User: The target is the N-glycosidase YbiA: MSLIKFYRNNDSYGYLSNFAPYGFSLGDVFWPTVEHYFQAAKFLDQTVKLSILQTQSPMEAAKTGRDRRNKLRDDWESIKDDVMRVAVFNKFSQNKEIGQLLLATNDAHLVEHTSNDSYWADGGDGSGKNMLGLILMETRELLKIQLIK
The starting binder is a nanobody: EVQLVESGGGVVQPGGSLRLSCAASGFTLSYHAMYWYRQAAGIERELIASILIDDTTVYVKSVKGRFTISRDNSENTMYLQMNSLRAEDTGLYYCAKRRPGAGSAGGSLRSDFYYWGQGTLVTVSS

Predicted structure:
């Protein structure tokens, strides 16, 4: 089993990052990055969601989404993984070039490698849950099953 | 406690239709990706359809256009409408929900990464 560690969107595997500039449409809304969508989904308040959508960068989206003055939806912890699944699937299914790159990782173990996050990433020392890596590997499998070969 | 109960299986002739149900308890079905698998005799379970929380659906090629996954959030139930059934559709049909934190190894969709129902049998024969 090969291992792919990723973090920054400018690295060779940077397309795996939620900050990577691969947007997607959901309904009539275009989301510039997974990060914009994920952070907006934390809130029911439409003004907050719109402010996040309109940020110039995923860094700004993340800062707004972590702002404690905005009221987090009560059910966030129960749905956040499936919110990420929606975003990651649509990112890779709607952007053909990176969909093919994800498929080309075959069965490699994908790890978001950073000390800054122990839930979505590995916590830097491998103790983190790596939930983004798991969802990327799930998405890779979904792309495989829907392909015509 | 998470429980999934499949129903609606039966015997049907080729070209016929069936609707399978997956009643969920212990969680809110609309908050999670849900999956349909099938298992023919002597074969490992295969993923055939999934529905994400935004109602995005994914189907394997062999069922696309014939099967439709849907859900009724007021009944906490997922469905699989199966049309134009063929003999090769015969098998035990399972609904599934991903276990929290499961799937750390190898990218495979291992059966221990899911909660499963008991399955409902579909037999397509003349």
């Amino acid at each position: 089993m090969s291992l792919i560690k990723f973090y920054r969107n400018n690295d060779s595997y940077g397309y795996l990052s939620n900050f990577a500039p691969y947007g997607f449409s959901l309904g009539d809304v275009f989301w510039p990055t997974v990060e914009h969508y994920f952070q907006a989904a934390k809130f029911l308040d439409q003004t907050v969601k719109l402010s996040i959508l309109q940020t110039q960068s995923p860094m700004e989206a993340a800062k707004t989404g972590r702002d404690r003055r905005n009221k987090l939806r009560d059910d966030w912890e129960s749905i956040k993984d499936d919110v990420m699944r929606v975003a990651v699937f649509n990112k890779f299914s709607q952007n053909k070039e990176i969909g093919q790159l994800l498929l080309a990782t075959n069965d490699a173990h994908l790890v978001e490698h950073t000390s800054n996050d122990s839930y979505w990433a590995d916590g830097g020392d491998g103790s983190g849950k790596n939930m983004l890596g798991l969802i990327l590997m799930e998405t890779r499998e979904l792309l495989k099953i829907q392909l015509i070969k | 406690e998470v429980q999934l109960v499949e129903s609606g299986g039966g015997v049907v002739q080729p070209g016929g239709s069936l609707r399978l149900s997956c009643a969920a308890s212990g969680f809110t079905l609309s908050y999670h990706a849900m999956y349909w698998y099938r298992q023919a005799a002597g074969i490992e379970r295969e993923l055939i359809a999934s529905i994400l929380i935004d109602d995005t659906t994914v189907y394997v090629k062999s069922v696309k256009g014939r099967f439709t996954i849907s859900r009724d959030n007021s009944e906490n139930t997922m469905y699989l409408q199966m049309n134009s059934l063929r003999a090769e559709d015969t098998g035990l049909y399972y609904c599934a929900k991903r276990r929290p934190g499961a799937g750390s190894a190898g990218g495979s969709l291992r059966s221990d990464f899911y909660y499963w129902g008991q399955g409902t049998l579909v037999t397509v024969s003349s």
What is its site like?

Advisor: Every structure and binding outcome here is a computed prediction, with nothing measured experimentally. The site is mostly helical, with hydrophobic target residues such as Val86, Phe89 and Ile145 alongside charged Asp82, Arg85 and Glu138. Numbering runs sequentially along each chain, without an antibody scheme.

User: Is binding impaired by mutating the binder's valine 58 to tyrosine?

Advisor: Yes, predicted binding is severely impaired. In CDR2, Val58 rests against the target's Phe89, Ile145 and Gln146. With tyrosine, no reliable binding arrangement emerges, perhaps because the ring is too large. The starting design remains the baseline.

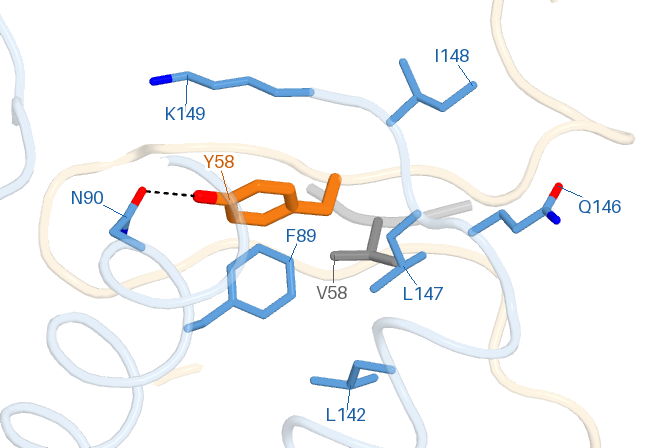
Valine 58 to tyrosine near target Phe89 and Gln146, with the old side chain gray, the new one orange and target residues blue. Dashes in these pictures mark polar contacts in a single prediction; only those that persist from model to model count as bonds in the text.

User: Would the binder bind better or worse after arginine 99 to isoleucine and alanine 105 to proline?

Advisor: Better, by prediction, and both CDR3 mutations enter the baseline. Position 99 has no consistent contact either way. Ala105 grazes target His109, whereas Pro105 lies against Ser127, and binder Asp54 gains a hydrogen bond to target Asn90. Proline may stiffen the loop, but neither mutation can be credited alone.

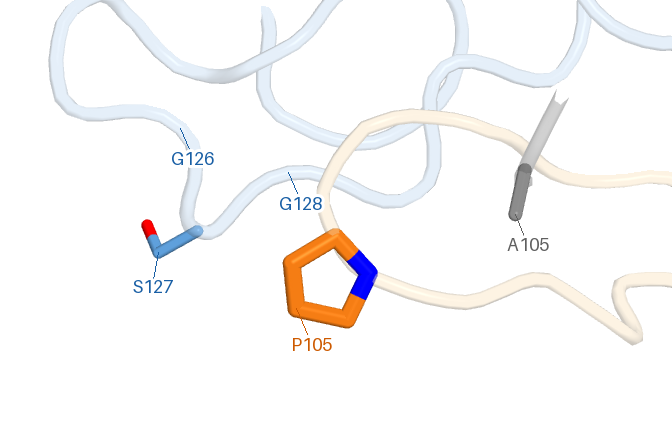
Alanine 105 to proline near target Ser127, with the old binder overlaid on the new pose.

User: What is the binding consequence of serine 104 to tryptophan with glycine 107 to tyrosine?

Advisor: Decline, predicted to be steep. In CDR3, Ser104 brushes target Gly128 and Lys129, while the Gly107 backbone hydrogen-bonds to target His109. Both new rings meet target Met1, and Trp104 also reaches His109. That apparently cannot offset losing the hydrogen bond and some packing elsewhere.

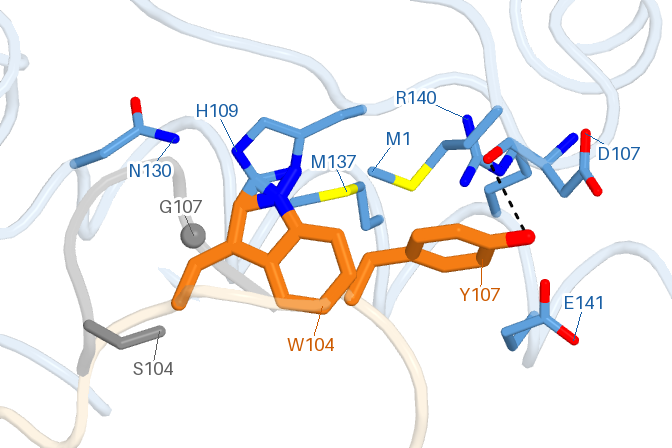
Serine 104 to tryptophan and glycine 107 to tyrosine near target Met1 and His109, with the old binder overlaid on the new pose.

User: Is the variant with arginine 98 to tyrosine and glycine 101 to tryptophan an upgrade or a downgrade?

Advisor: A large predicted downgrade. In CDR3, Arg98 forms a salt bridge with target Glu138, and the Gly101 backbone hydrogen-bonds to target Asp81 and Lys129. The variant cannot be placed with confidence, possibly through lost charge, added bulk or both.

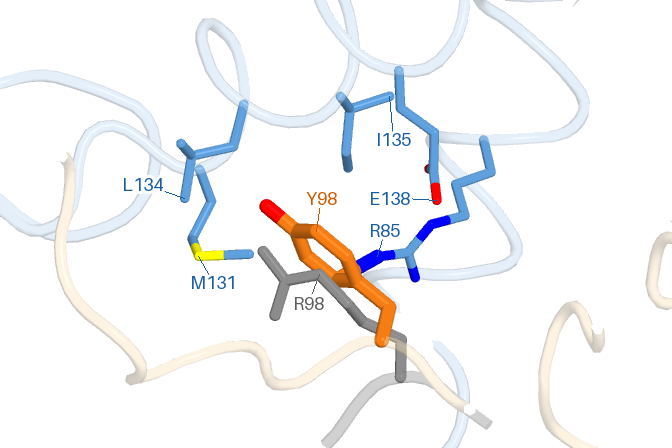
Arginine 98 to tyrosine near target Arg85 and Glu138.

User: Is binding impaired by glycine 107 to threonine with serine 108 to glutamine?

Advisor: No, it is predicted to be preserved. Thr107 loses glycine's bond to target His109, but Gln108 settles against target Met137 and Glu141, replacing serine's faint contacts. The binder shifts, with gains and losses elsewhere that seem to cancel. The baseline stays unchanged.

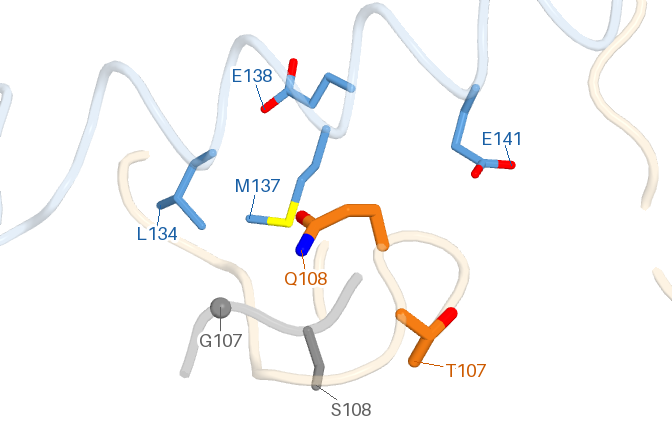
Glycine 107 to threonine and serine 108 to glutamine near target Met137 and Glu141, with the old binder overlaid on the new pose.

User: Would binding be better or worse after alanine 33 to arginine?

Advisor: Far worse, the prediction suggests. In CDR1, Ala33 hydrogen-bonds through its backbone to target Asp82. Arginine might seem a good partner for that acid, yet no convincing complex forms. Such a close backbone approach probably leaves little room for a long side chain.

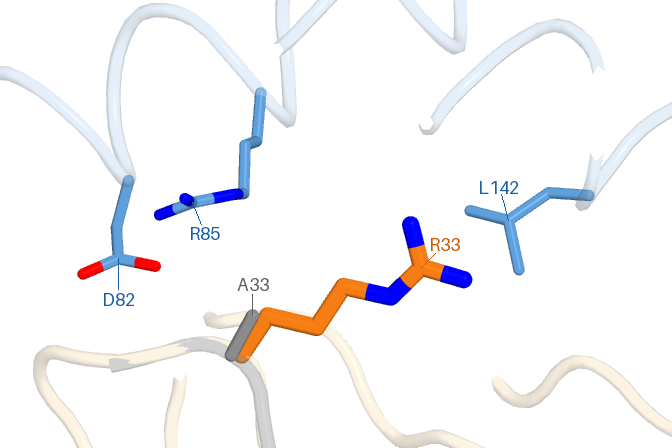
Alanine 33 to arginine near target Asp82 and Arg85, with the variant overlaid on the earlier pose.

User: Describe the effect of histidine 32 to glutamine with arginine 98 to tryptophan.

Advisor: Decline, a large one in computed binding. His32 in CDR1 touches and hydrogen-bonds to target Asp82, while Arg98 pairs with target Glu138. The variant has no dependable placement. Tryptophan cannot form that salt bridge, though either mutation could contribute.

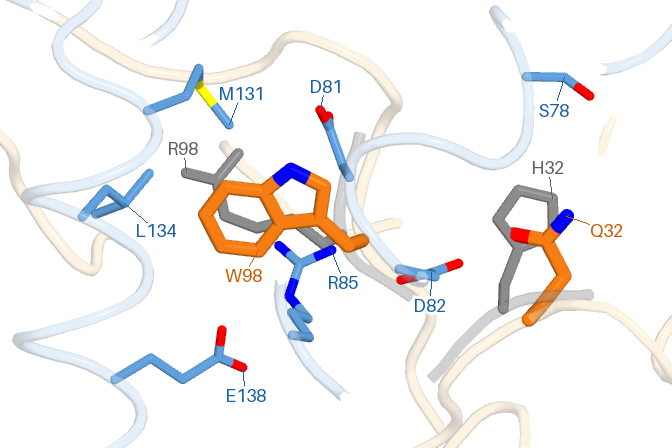
Histidine 32 to glutamine and arginine 98 to tryptophan near target Asp82, Arg85 and Glu138.

User: Is tyrosine 35 to glutamine with glycine 101 to aspartate an upgrade or a downgrade?

Advisor: A major downgrade in expected binding. Tyr35 in CDR1 only skims target Arg85 and Glu138, whereas Gly101 bonds to target Asp81 and Lys129. The variant's position is uncertain. Aspartate might repel Asp81, but its effect is not isolated.

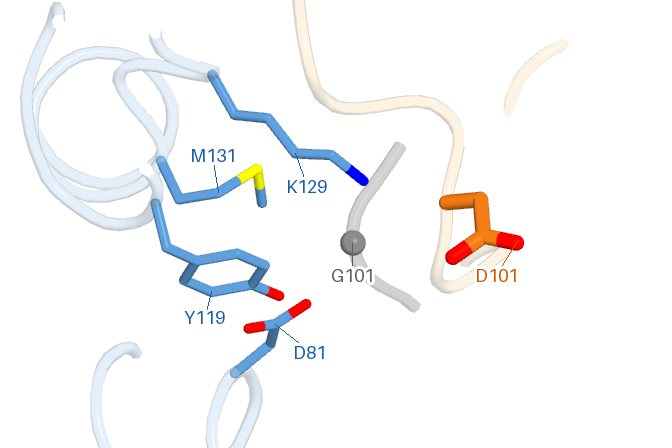
Glycine 101 to aspartate near target Asp81 and Lys129.

User: Is binding impaired by proline 100 to tyrosine with glycine 103 to glutamate?

Advisor: Yes, heavily, as modelled. Pro100 lightly touches target Asp81, and Gly103 grazes target Lys129, Met131 and Leu134. These faint contacts do not explain why the variant lacks a credible pose. Proline and glycine may help shape CDR3.

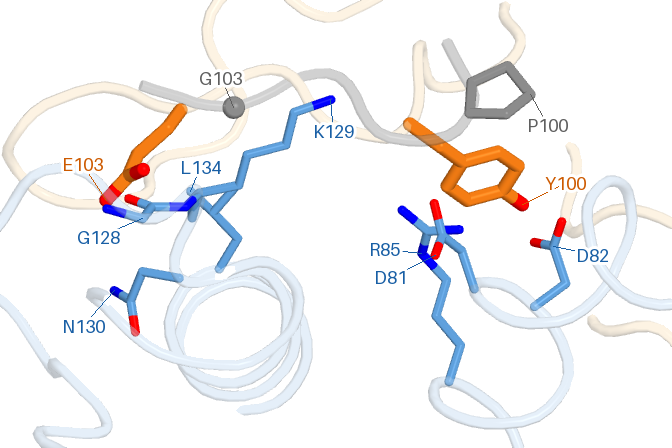
Proline 100 to tyrosine and glycine 103 to glutamate near target Asp81 and Lys129, with the variant overlaid on the earlier pose.

User: Would the binder do better or worse with glycine 101 to asparagine?

Advisor: Worse, according to the prediction. Asn101 leans on target Lys129, but glycine's backbone bonds to Asp81 and Lys129 disappear. The binder shifts, and its Leu109 loses contact with target Glu138. A side chain seems awkward to accommodate here.

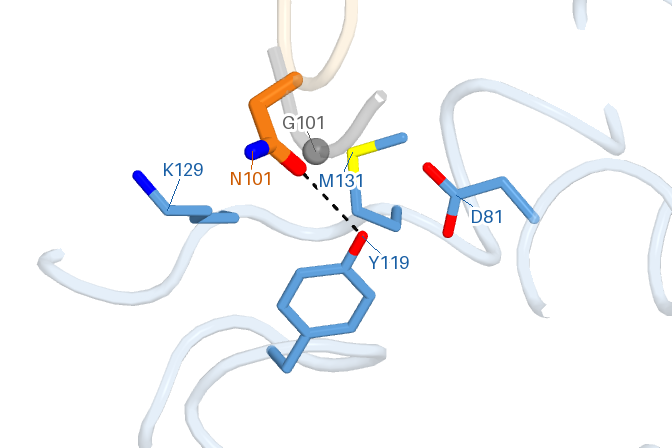
Glycine 101 to asparagine near target Asp81 and Lys129.

User: What verdict describes the consequence of glycine 101 to isoleucine?

Advisor: Decline, and the predicted drop is large. Where glycine brings its backbone up to target Asp81 and Lys129, isoleucine yields no trustworthy complex. Its branched, nonpolar side chain plausibly fits this polar spot even less well than asparagine.

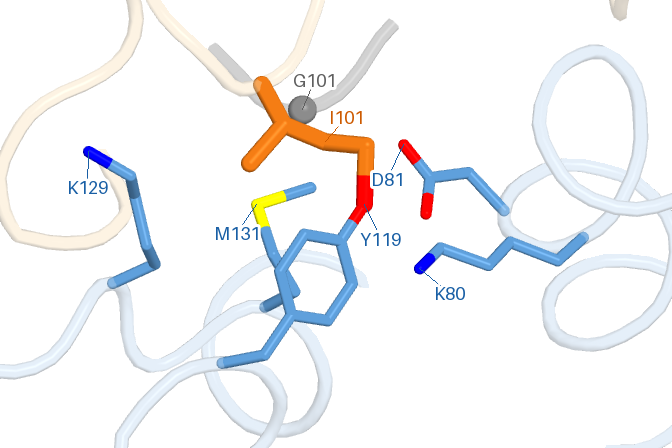
Glycine 101 to isoleucine near target Asp81, Tyr119 and Lys129.

User: Is glycine 101 to asparagine with alanine 102 to serine an upgrade or a downgrade?

Advisor: A predicted downgrade. Here Asn101 keeps both backbone bonds and also hydrogen-bonds to target Tyr119. Ser102, like alanine, merely brushes target Met131 and Leu134. The contacts do not explain the loss; the loop may prefer a backbone shape that glycine adopts more easily.

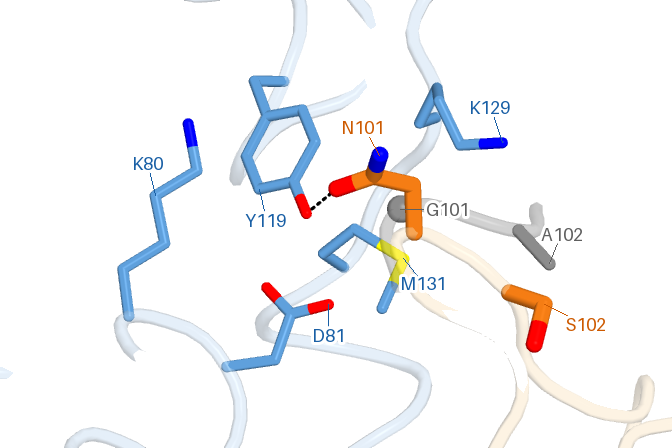
Glycine 101 to asparagine and alanine 102 to serine near target Tyr119 and Met131.

User: Is binding impaired by serine 30 to arginine?

Advisor: Not at all; predicted binding is greatly enhanced, and Arg30 joins the baseline. Neither residue at this CDR1 position holds a consistent target contact, so the effect may be indirect. Binder Tyr31 gains packing with target Arg73, and His32 moves its packing from target Asp82 to Ser78, while some CDR3 contacts lapse.

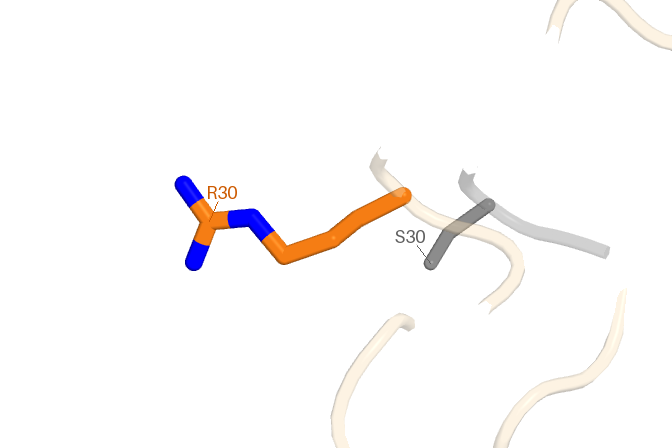
Serine 30 to arginine, with no target residue close enough to draw.

User: Would binding be better or worse after isoleucine 53 to leucine and aspartate 54 to glycine?

Advisor: Better, as computed, so both CDR2 mutations are carried forward. Leu53 keeps isoleucine's contacts with target Asp82, Val83 and Val86. Gly54 gives up aspartate's packing on target Leu26 and Val86 and its hydrogen bond to Asn90, but binder Thr56 now bonds to Asn90. The loop may sit more comfortably, through either mutation or both.

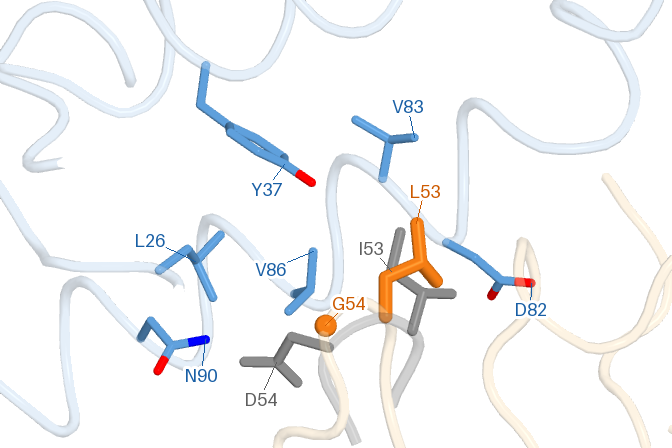
Isoleucine 53 to leucine and aspartate 54 to glycine near target Val86 and Asn90.

User: Sum up threonine 56 to asparagine with proline 105 to valine.

Advisor: Decline, expected to be severe. In CDR2, Asn56 retains the bond to target Asn90 but loses threonine's packing against Phe89. Position 105 trades a glancing contact with target Met137 for others with His109 and Leu134. Losing threonine's methyl group or proline's rigidity could be responsible.

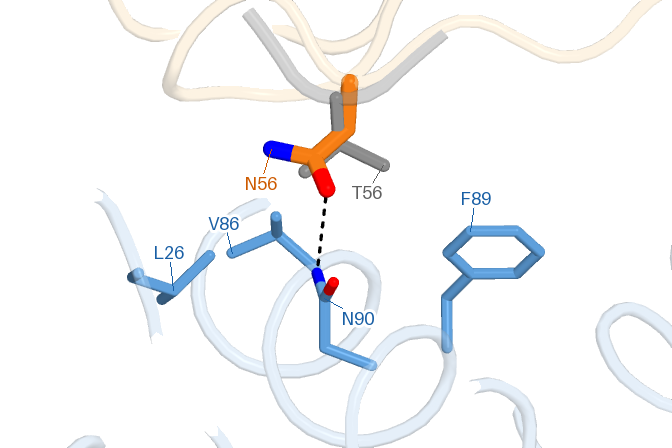
Threonine 56 to asparagine near target Phe89 and Asn90.

User: Is histidine 32 to glutamine alone an upgrade or a downgrade?

Advisor: A downgrade in modelled binding. His32 nestles against target Ser78 and Ile79 and hydrogen-bonds to Asp82. Gln32 offers only a bond to the Ser78 backbone, suggesting that histidine suits this spot by combining a flat ring with polar atoms.

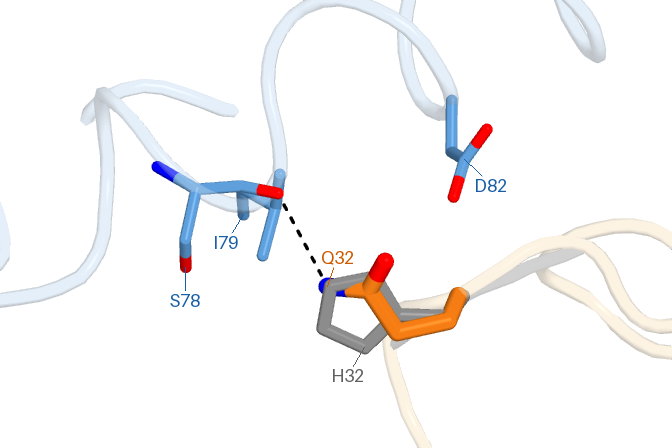
Histidine 32 to glutamine near target Ser78, Ile79 and Asp82.

User: Is binding impaired by tyrosine 31 to alanine with glycine 107 to tryptophan?

Advisor: Yes, it is predicted to be impaired. Tyr31 lies against target Arg73 and Ile79, whereas alanine scarcely reaches Ile79 and Asp82. Trp107, like glycine, only grazes target Met137 and Glu141. The missing tyrosine ring is a plausible cause, though not an isolated one.

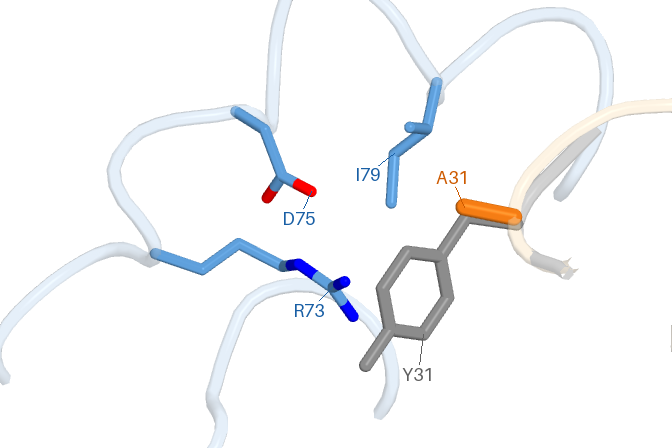
Tyrosine 31 to alanine near target Arg73 and Ile79.

User: Which design is best overall?

Advisor: The baseline carrying serine 30 to arginine, isoleucine 53 to leucine, aspartate 54 to glycine, arginine 99 to isoleucine and alanine 105 to proline. It has a confidently modelled interface and is predicted to bind far better than the start.

Its sequence is: EVQLVESGGGVVQPGGSLRLSCAASGFTLRYHAMYWYRQAAGIERELIASILLGDTTVYVKSVKGRFTISRDNSENTMYLQMNSLRAEDTGLYYCAKRIPGAGSPGGSLRSDFYYWGQGTLVTVSS

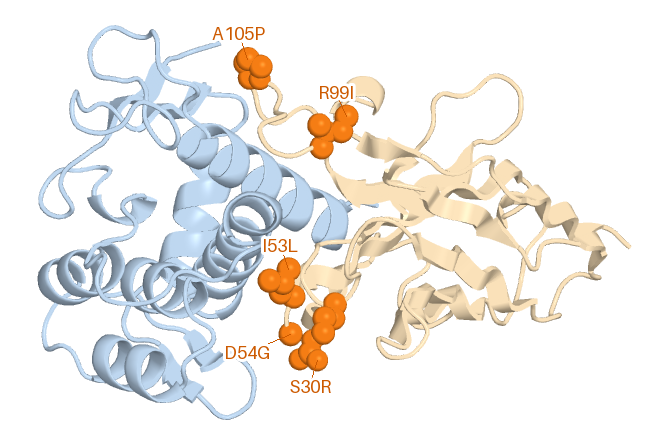
The whole final complex, with the target pale blue, the binder pale orange and side chains that differ from the start as orange spheres.

User: What does this target want from a binder?

Advisor: In CDR1, the predictions favor rings at 31 and 32 against target Ile79, with His32 and the backbone of a small Ala33 bonding to target Asp82. In CDR2, they favor aliphatic Leu52, Leu53 and Val58 over the target's Val86 and Phe89 patch, with Thr56 reaching both Phe89 and Asn90. In CDR3, they favor positive Arg98 opposite target Glu138, and glycine at 101 for backbone bonds to target Asp81 and Lys129. Arg30 is favored even without a steady contact.

They disfavor bulky residues at 33 and 58, glutamine at 32 and every replacement tried at 101. Variants adding aromatic rings to CDR3 also fare worse in prediction, although each carries two mutations.